# Tuning a nanobody against a peptidase inhibitor family I36 protein

The target was a peptidase inhibitor family I36 protein from Actinomadura: MRMRSMAAVGVLAGALTVGVTGTAQAAAQNGVCEPGEVCFFWGGDLWGSLSDFSAPVGDFAPYRFISPAPGQGQGVKNNAASVWNRTGLNVHVCYSEWYNGSCDWVGYQSWRNLNYTLNDNASFRFV

The starting nanobody, numbered sequentially along its chain, was: DVQLVESGGGLVQPGGSLRLSCAASESFFKGGPAAWYRQGPGEQRELVAVILSDGSAAYADSVKGRFTISRDNAKNMVYLLMSNLRPEDTAVYYCNRGKRGPWGQGTQVTVSS

Structure prediction before any mutation:
């Protein structure tokens, strides 16, 4: 059993050959839905601009849709319609900040249209 | 006026393959996602596959590993390569950029022995 603590984002300058785990999580908010991320889309069926995250978000208020597609620049909070969970963990997308209210469940390595939280979403966490 | 023309459907035996094509008016898919949907008898239209502008693709669980979506942006074409077809894949297949209209006529895929 590996019990190693996960290292924080690699912040070193000039560190060339570091291809390892943690960097996928550090790629959050780059507008590309990469393996290891949870990606929220402006439209249904993974349509439109996305915002990508590698860690739980207690409040979507500071975040915007960033990829170059319809919806770009709009706020994520109360405005996401579908989710692609490219992580190995299950996800709750919740109506209120800090994982409160009704939540939609999104299975690991799965996508879905949001139901209870369709365009009424404020947070998500791994469960 | 936007036109969408799906083609490549047909009658095929289980385990067979088909390649669907979608020709769209210039700019219909420009800069955005492209998708294939299907509608079985008495069912709602459901997403089968989507390909994002960066080439990333996602699939419905029922077709993952058997279907491949691709696009040719220079030709405004979107494709769906369907392999190892099953009777439950029988449906009318449509392309689009989301569930927004307009819709083409679709192309019928029938998987039956």
């Amino acid at each position: 059993m590996r019990m190693r603590s996960m290292a924080a984002v690699g912040v070193l300058a000039g560190a060339l050959t570091v291809g390892v785990t943690g960097t996928a999580q550090a790629a959050a908010q780059n507008g590309v839905c990469e393996p290891g991320e949870v990606c929220f889309f402006w439209g249904g069926d993974l349509w439109g601009s996305l915002s990508d995250f590698s860690a739980p978000v207690g409040d979507f208020a500071p975040y915007r849709f960033i990829s170059p597609a319809p919806g770009q620049g709009q706020g994520v909070k109360n405005n996401a319609a579908s989710v692609w969970n490219r992580t190995g963990l299950n996800v709750h997308v919740c109506y209120s900040e800090w994982y409160n209210g009704s939540c939609d469940w999104v299975g690991y390595q799965s996508w879905r249209n949001l139901n209870y939280t369709l365009n009424d979403n404020a947070s998500f966490r791994f469960v | 006026d936007v036109q969408l023309v799906e083609s490549g459907g047909g009658l095929v035996q289980p385990g067979g393959s088909l390649r669907l094509s979608c020709a769209a008016s210039e700019s219909f898919f420009k800069g955005g996602p492209a998708a294939w949907y299907r509608q079985g008898p008495g069912e709602q239209r459901e997403l089968v596959a989507v390909i994002l502008s960066d080439g990333s693709a996602a699939y419905a669980d029922s077709v993952k590993g058997r279907f491949t979506i691709s696009r040719d942006n220079a030709k405004n074409m979107v494709y769906l390569l369907m392999s190892n077809l099953r009777p439950e894949d029988t449906a009318v297949y449509y392309c689009n950029r989301g569930k927004r209209g307009p819709w083409g006529q679709g192309t019928q895929v029938t998987v039956s022995s």

Every structure and every verdict on binding here came from computer prediction, not from measurement.

## Candidate 1: A58Y

A58Y, in the binder's CDR2, underperformed the starting design in silico. Neither version settled into a reliable pose, so no contacts could explain the result. The starting design remained the reference, the running best that each new candidate was compared with.

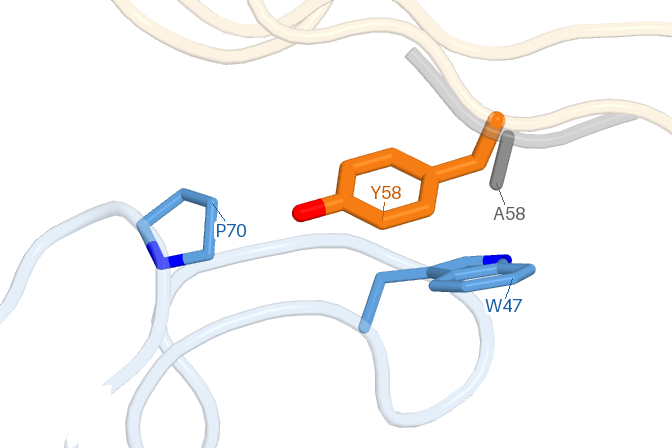
A58Y near target Trp47 and Pro70, with the old binder laid onto the new pose, the old side chain gray, the new one orange and target residues blue. Dashes in these pictures mark polar contacts in a single prediction; a bond that most other predictions lack is treated as absent in the text.

## Candidate 2: L52P

Another CDR2 swap, L52P, also underperformed in silico and was dropped. Proline restricts the backbone and removes a hydrogen-bond donor, but with both poses uncertain, the cause stayed unknown.

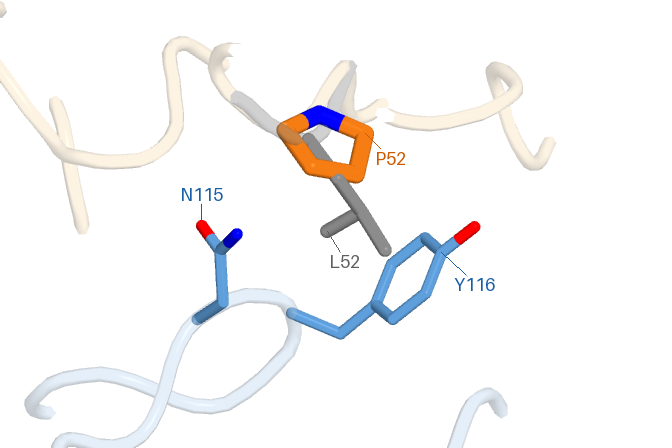
L52P near target Asn115 and Tyr116, with the old binder laid onto the new pose.

## Candidate 3: K99R

With K99R in CDR3, the nanobody outperformed the reference in silico. A credible pose emerged, in which binder Arg99 formed a salt bridge with target Asp45. Lysine carries the same charge, but arginine reaches farther and can engage both oxygens of a carboxylate, which may have helped settle the complex. This became the reference.

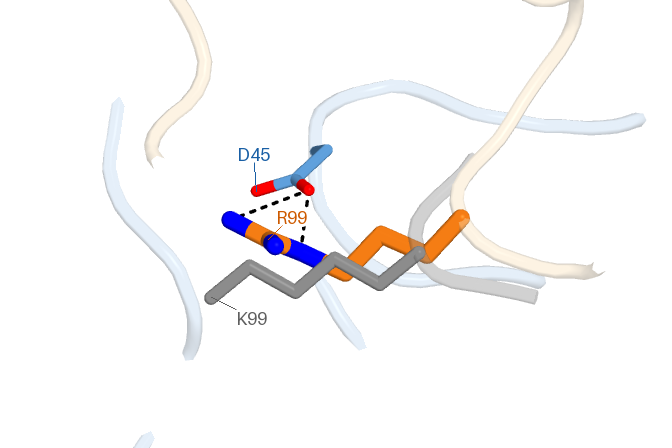
K99R beside target Asp45.

## Candidate 4: P33N

The CDR1 swap P33N ran level with the reference in silico. Binder Pro33 had rested against target Trp47, whereas asparagine hydrogen-bonded to the backbone of target Leu46. The binder's framework Tyr37 also came to lie against target Asp45. Gains and losses seemed to cancel, and the swap was set aside.

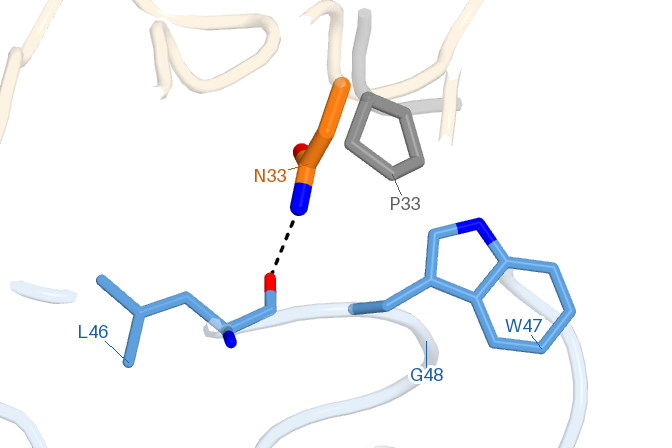
P33N with target Leu46, Trp47 and Gly48.

## Candidate 5: A58P and R99I

Pairing A58P in CDR2 with R99I in CDR3 gave a candidate that underperformed by a wide margin in silico. In the reference, binder Ala58 nestled against target Trp84 and Trp111, while Arg99 paired with target Asp45. Afterward, no dependable pose remained. Proline may have distorted the backbone, and isoleucine cannot form a salt bridge, but their effects could not be separated. Both were discarded.

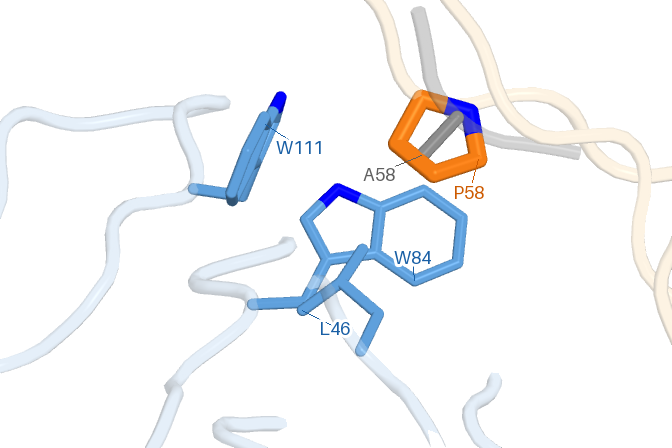
A58P with target Leu46, Trp84 and Trp111.

## Candidate 6: A57I

A57I, in CDR2, underperformed in silico and was not kept. Binder Ala57 had only grazed target Trp84, and with isoleucine the pose became uncertain. So faint a contact did little to explain the decline.

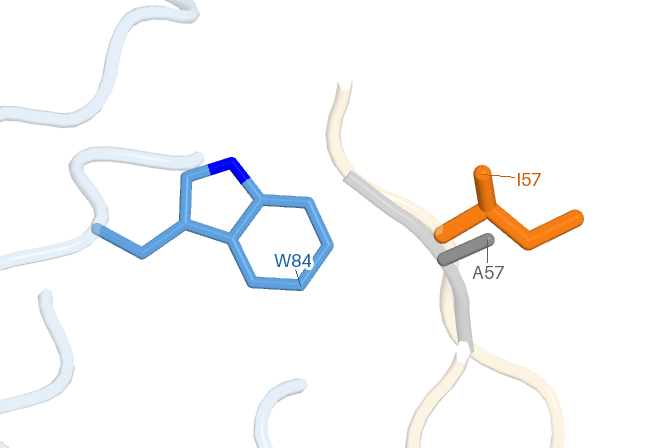
A57I next to target Trp84.

## Candidate 7: L52R

Swapping in arginine with L52R made the design underperform badly in silico. Binder Leu52 had sat against target Phe41 and Trp84, an aromatic patch well suited to a hydrophobic side chain. A long, charged residue was probably hard to bury there, and the complex lost its defined pose. Leucine stayed.

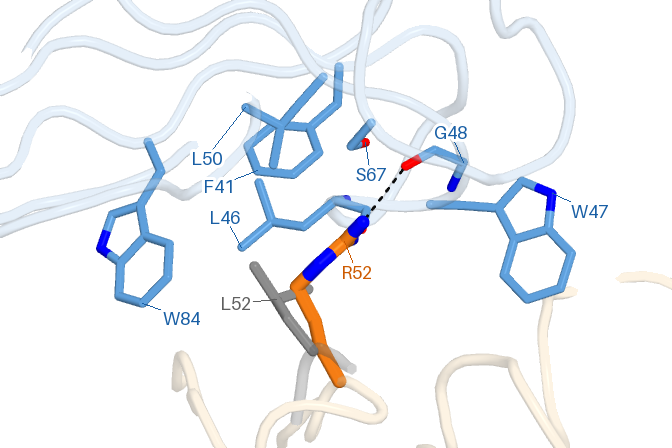
L52R among target residues including Phe41, Leu46 and Trp84.

## Candidate 8: L52Y and A57E

The CDR2 pair L52Y and A57E heavily underperformed in silico. Binder Leu52 had lain against target Phe41 and Trp84, with Ala57 brushing the latter, but the variant could not be placed reliably. Tyrosine may have been too bulky, or glutamate's charge unwelcome beside the tryptophan. Neither could be blamed alone, and neither was kept.

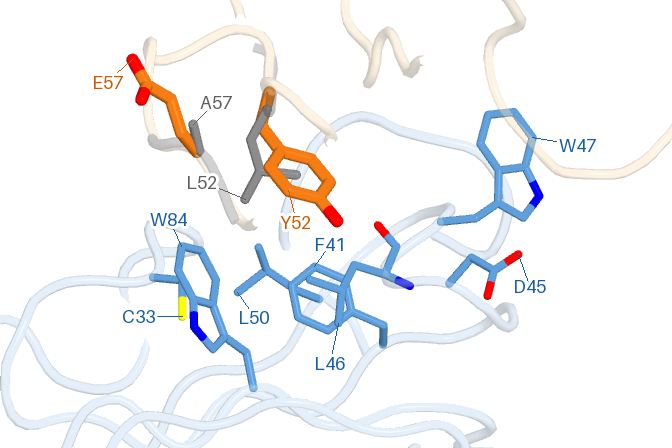
L52Y and A57E laid onto the earlier design's pose, near target Phe41, Leu46 and Trp84.

## Candidate 9: D54E

In silico, the CDR2 swap D54E performed on a par with the reference. Binder Asp54 had skimmed target Val32 and Cys33, and glutamate skimmed only Val32. Keeping the charge while lengthening the side chain apparently mattered little at so loose a contact. Aspartate was retained.

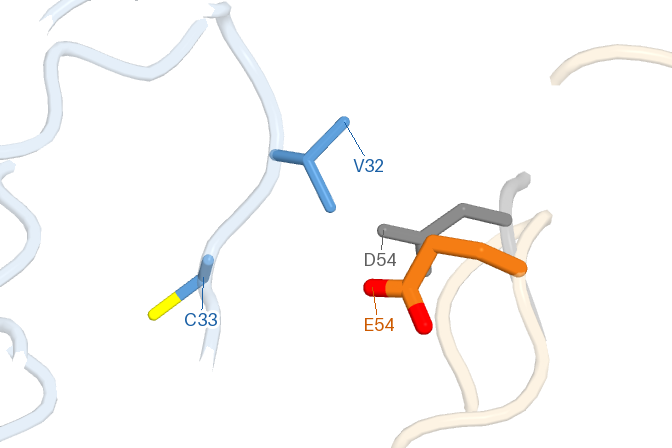
D54E beside target Val32 and Cys33.

## Candidate 10: L52G

L52G sharply underperformed the reference in silico and was rejected. Glycine removed the side chain that had met target Phe41 and Trp84, and no convincing pose survived. Avoiding bulk and charge was evidently not enough: the patch seemed to need filling.

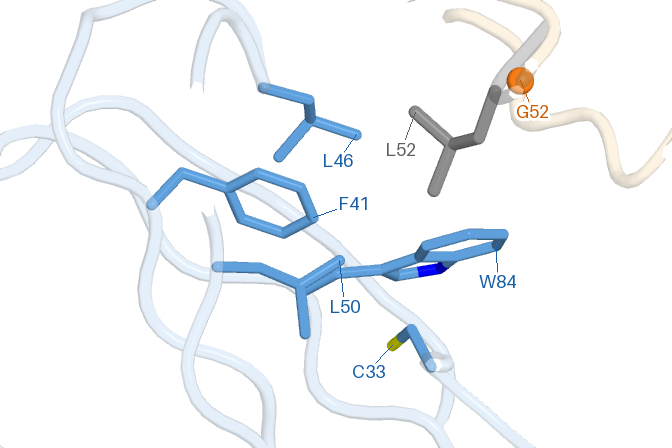
L52G laid onto the earlier design's pose, near target Phe41, Leu46 and Trp84.

## Candidate 11: P33N and R100G

Together, P33N in CDR1 and R100G in CDR3 outperformed the reference in silico. As before, binder position 33 traded contact with target Trp47 for a hydrogen bond to the backbone of target Leu46, and binder Tyr37 met target Asp45. Binder Arg100 had only brushed target Trp42 and Trp47, and glycine made no lasting contact.

Since P33N alone had been neutral on the same reference, the gain pointed to R100G, by itself or in concert with Asn33. Glycine may have let the loop sit more comfortably. Both swaps entered the reference.

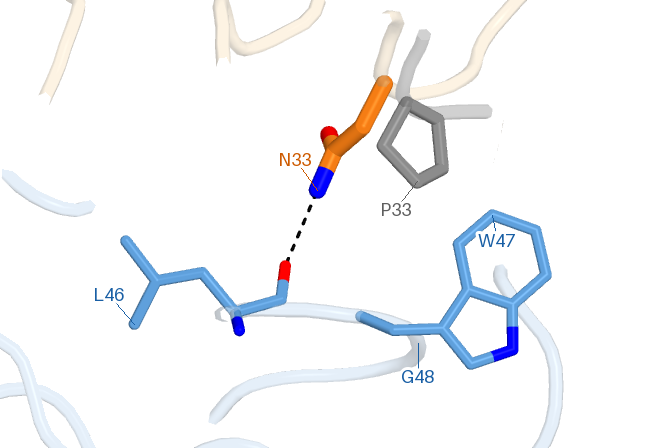
P33N with target Leu46, Trp47 and Gly48.

## Candidate 12: L52T and Y59F

The candidate carrying L52T and Y59F, both in CDR2, underperformed in silico. Threonine still touched target Trp84, as binder Leu52 had. Phenylalanine preserved binder Tyr59's hydrogen bond to target Trp111, which ran through the backbone and needed no hydroxyl. Binder Arg97 even gained a backbone hydrogen bond to target Trp47.

The contacts thus offered no clear explanation. The smaller, more polar threonine may have covered the tryptophan less well, but neither swap was tested alone. Both were dropped.

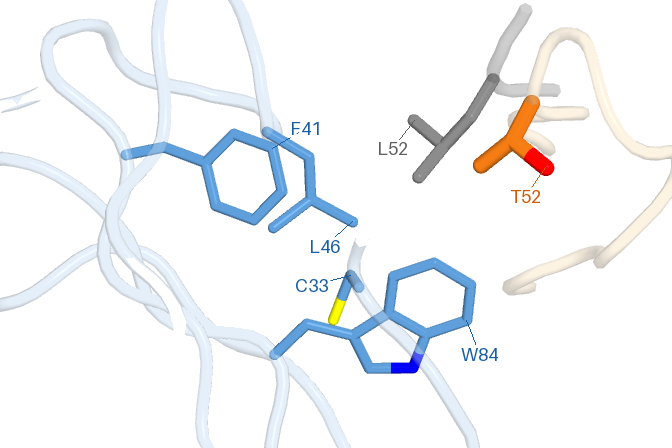
L52T with target Cys33, Phe41, Leu46 and Trp84.

## Candidate 13: A58Y

Tried on the current reference, A58Y underperformed severely in silico. Binder Ala58 had been tucked against target Trp84 and Trp111, and with tyrosine the pose was no longer trustworthy. The ring probably needed more room than the two tryptophans allowed. Alanine stayed.

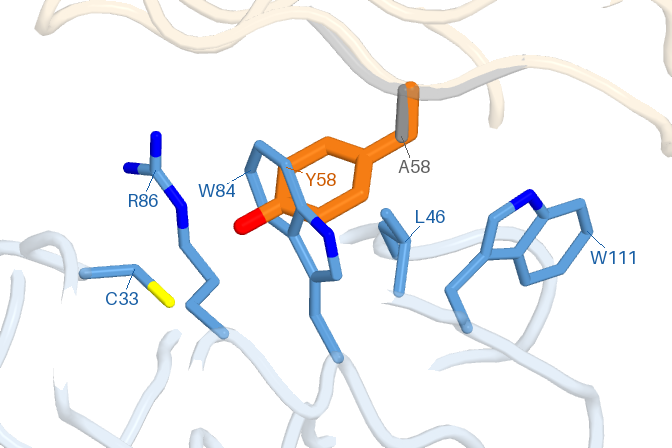
A58Y laid onto the earlier design's pose, near target Trp84, Arg86 and Trp111.

## Candidate 14: S56F

A steep in silico underperformance followed the CDR2 swap S56F. Binder Ser56 had leaned on target Trp84 and hydrogen-bonded to target Arg86. Phenylalanine has no hydroxyl and is much larger, and either difference could explain why the pose became unreliable. The reference kept its serine.

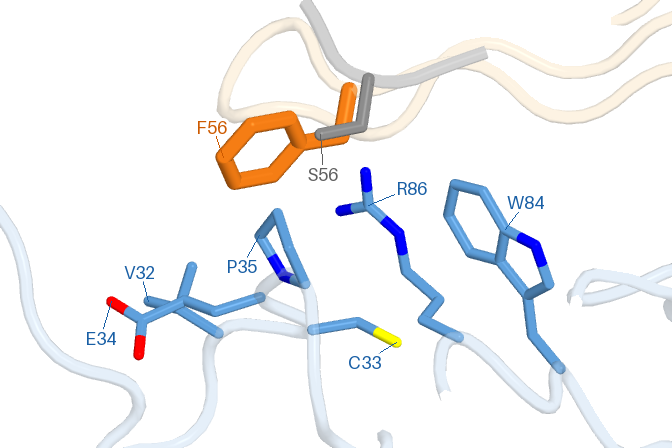
S56F among target residues including Val32, Trp84 and Arg86.

## Candidate 15: R99V

R99V roughly matched the reference in silico. Binder position 99 gave up its salt bridge with target Asp45, and valine settled against target Gly44 and Trp47 instead. Nonpolar contact apparently made up for the charge pair, so the bridge was not indispensable in this background. That also cautioned against blaming R99I alone for candidate 5. Arginine remained.

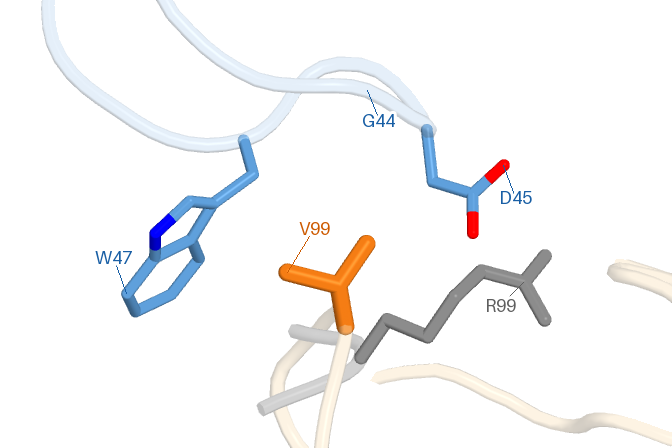
R99V with target Gly44, Asp45 and Trp47.

## Candidate 16: A57I

Returning on a reference that now held Asn33 and Gly100, A57I outperformed in silico. Isoleucine only grazed target Trp84, just as alanine had, but the surrounding contacts shifted. Binder Leu52 regained target Phe41, and framework Asp61 hydrogen-bonded to target Ser110. Meanwhile, binder Val50, Ala58 and Arg97 lost touch with target Leu46, Trp111 and Trp47, respectively.

The benefit may have come from a small reseating of the nanobody. Given candidate 6, it appeared to depend on the rest of the sequence. The swap was carried forward.

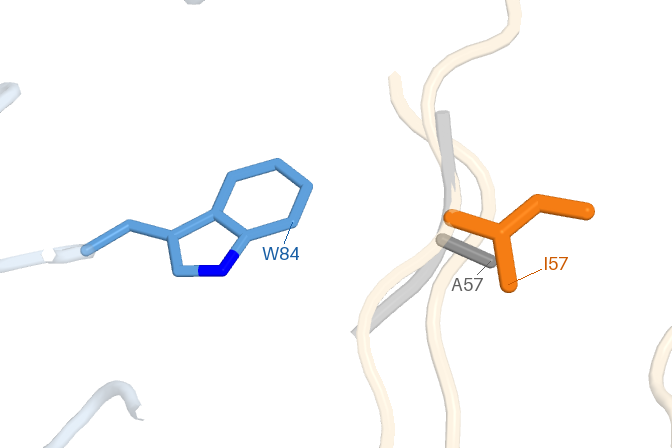
A57I next to target Trp84.

## Candidate 17: K30A

K30A, in CDR1, neither outperformed nor underperformed in silico. Lysine and alanine both lacked any persistent contact with the target, consistent with a position outside the interface. The reference was unchanged.

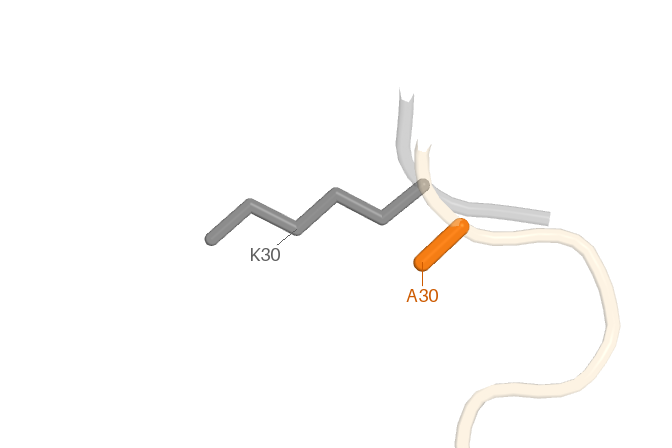
K30A, with no target residue close enough to be drawn.

## Candidate 18: S53P

The CDR2 swap S53P outperformed the reference in silico and was kept. Neither serine nor proline touched the target consistently, so contacts did not account for the gain. Proline may have stiffened the loop in a shape that presented neighboring binder Leu52 well.

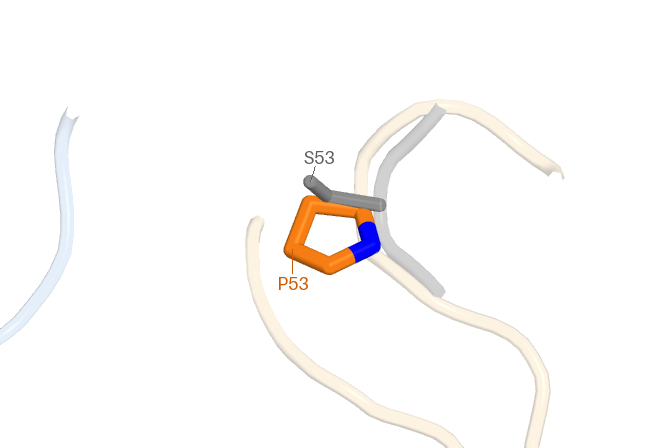
S53P, with no target residue close enough to be drawn.

## The final design

Candidate 18 was the best overall, combining P33N, S53P, A57I, K99R and R100G. It far outperformed the starting design in silico and had a confidently predicted interface.

Its sequence was: DVQLVESGGGLVQPGGSLRLSCAASESFFKGGNAAWYRQGPGEQRELVAVILPDGSIAYADSVKGRFTISRDNAKNMVYLLMSNLRPEDTAVYYCNRGRGGPWGQGTQVTVSS

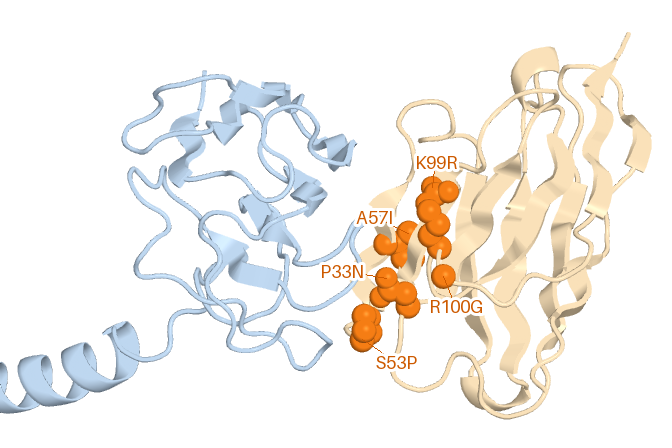
The whole final complex, with the target pale blue, the binder pale orange and side chains that differ from the start as orange spheres.

## What this target wanted

The predictions favored a snug fit of CDR2 against the target's aromatic strand residues Phe41, Trp84 and Trp111. Binder position 52 did best with leucine, a medium-sized hydrophobe that met Phe41 and Trp84. Positions 56 and 58 favored small side chains, serine and alanine, against Trp84. Binder Tyr59 added a backbone hydrogen bond to Trp111. Nearby, the binder's polar framework residues Asp61 and Lys64 hydrogen-bonded to target Ser110 and the backbone of target Gln109.

The other focus was the target loop around Asp45. That aspartate received a salt bridge from binder Arg99, a hydrogen bond from binder Tyr37 and nonpolar contact from binder Leu47, which also reached target Trp111. Binder Asn33 bonded to the backbone of target Leu46. Position 99 preferred arginine to lysine, though valine later served about as well.

At the margins, the predictions tolerated either acidic residue at binder position 54, beside target Val32. They favored proline at 53, glycine at 100 alongside Asn33, and isoleucine at 57 only once Asn33 and Gly100 were present. They argued against large aromatics at binder positions 56 and 58, and against giving up Leu52, since every candidate that replaced it underperformed in silico.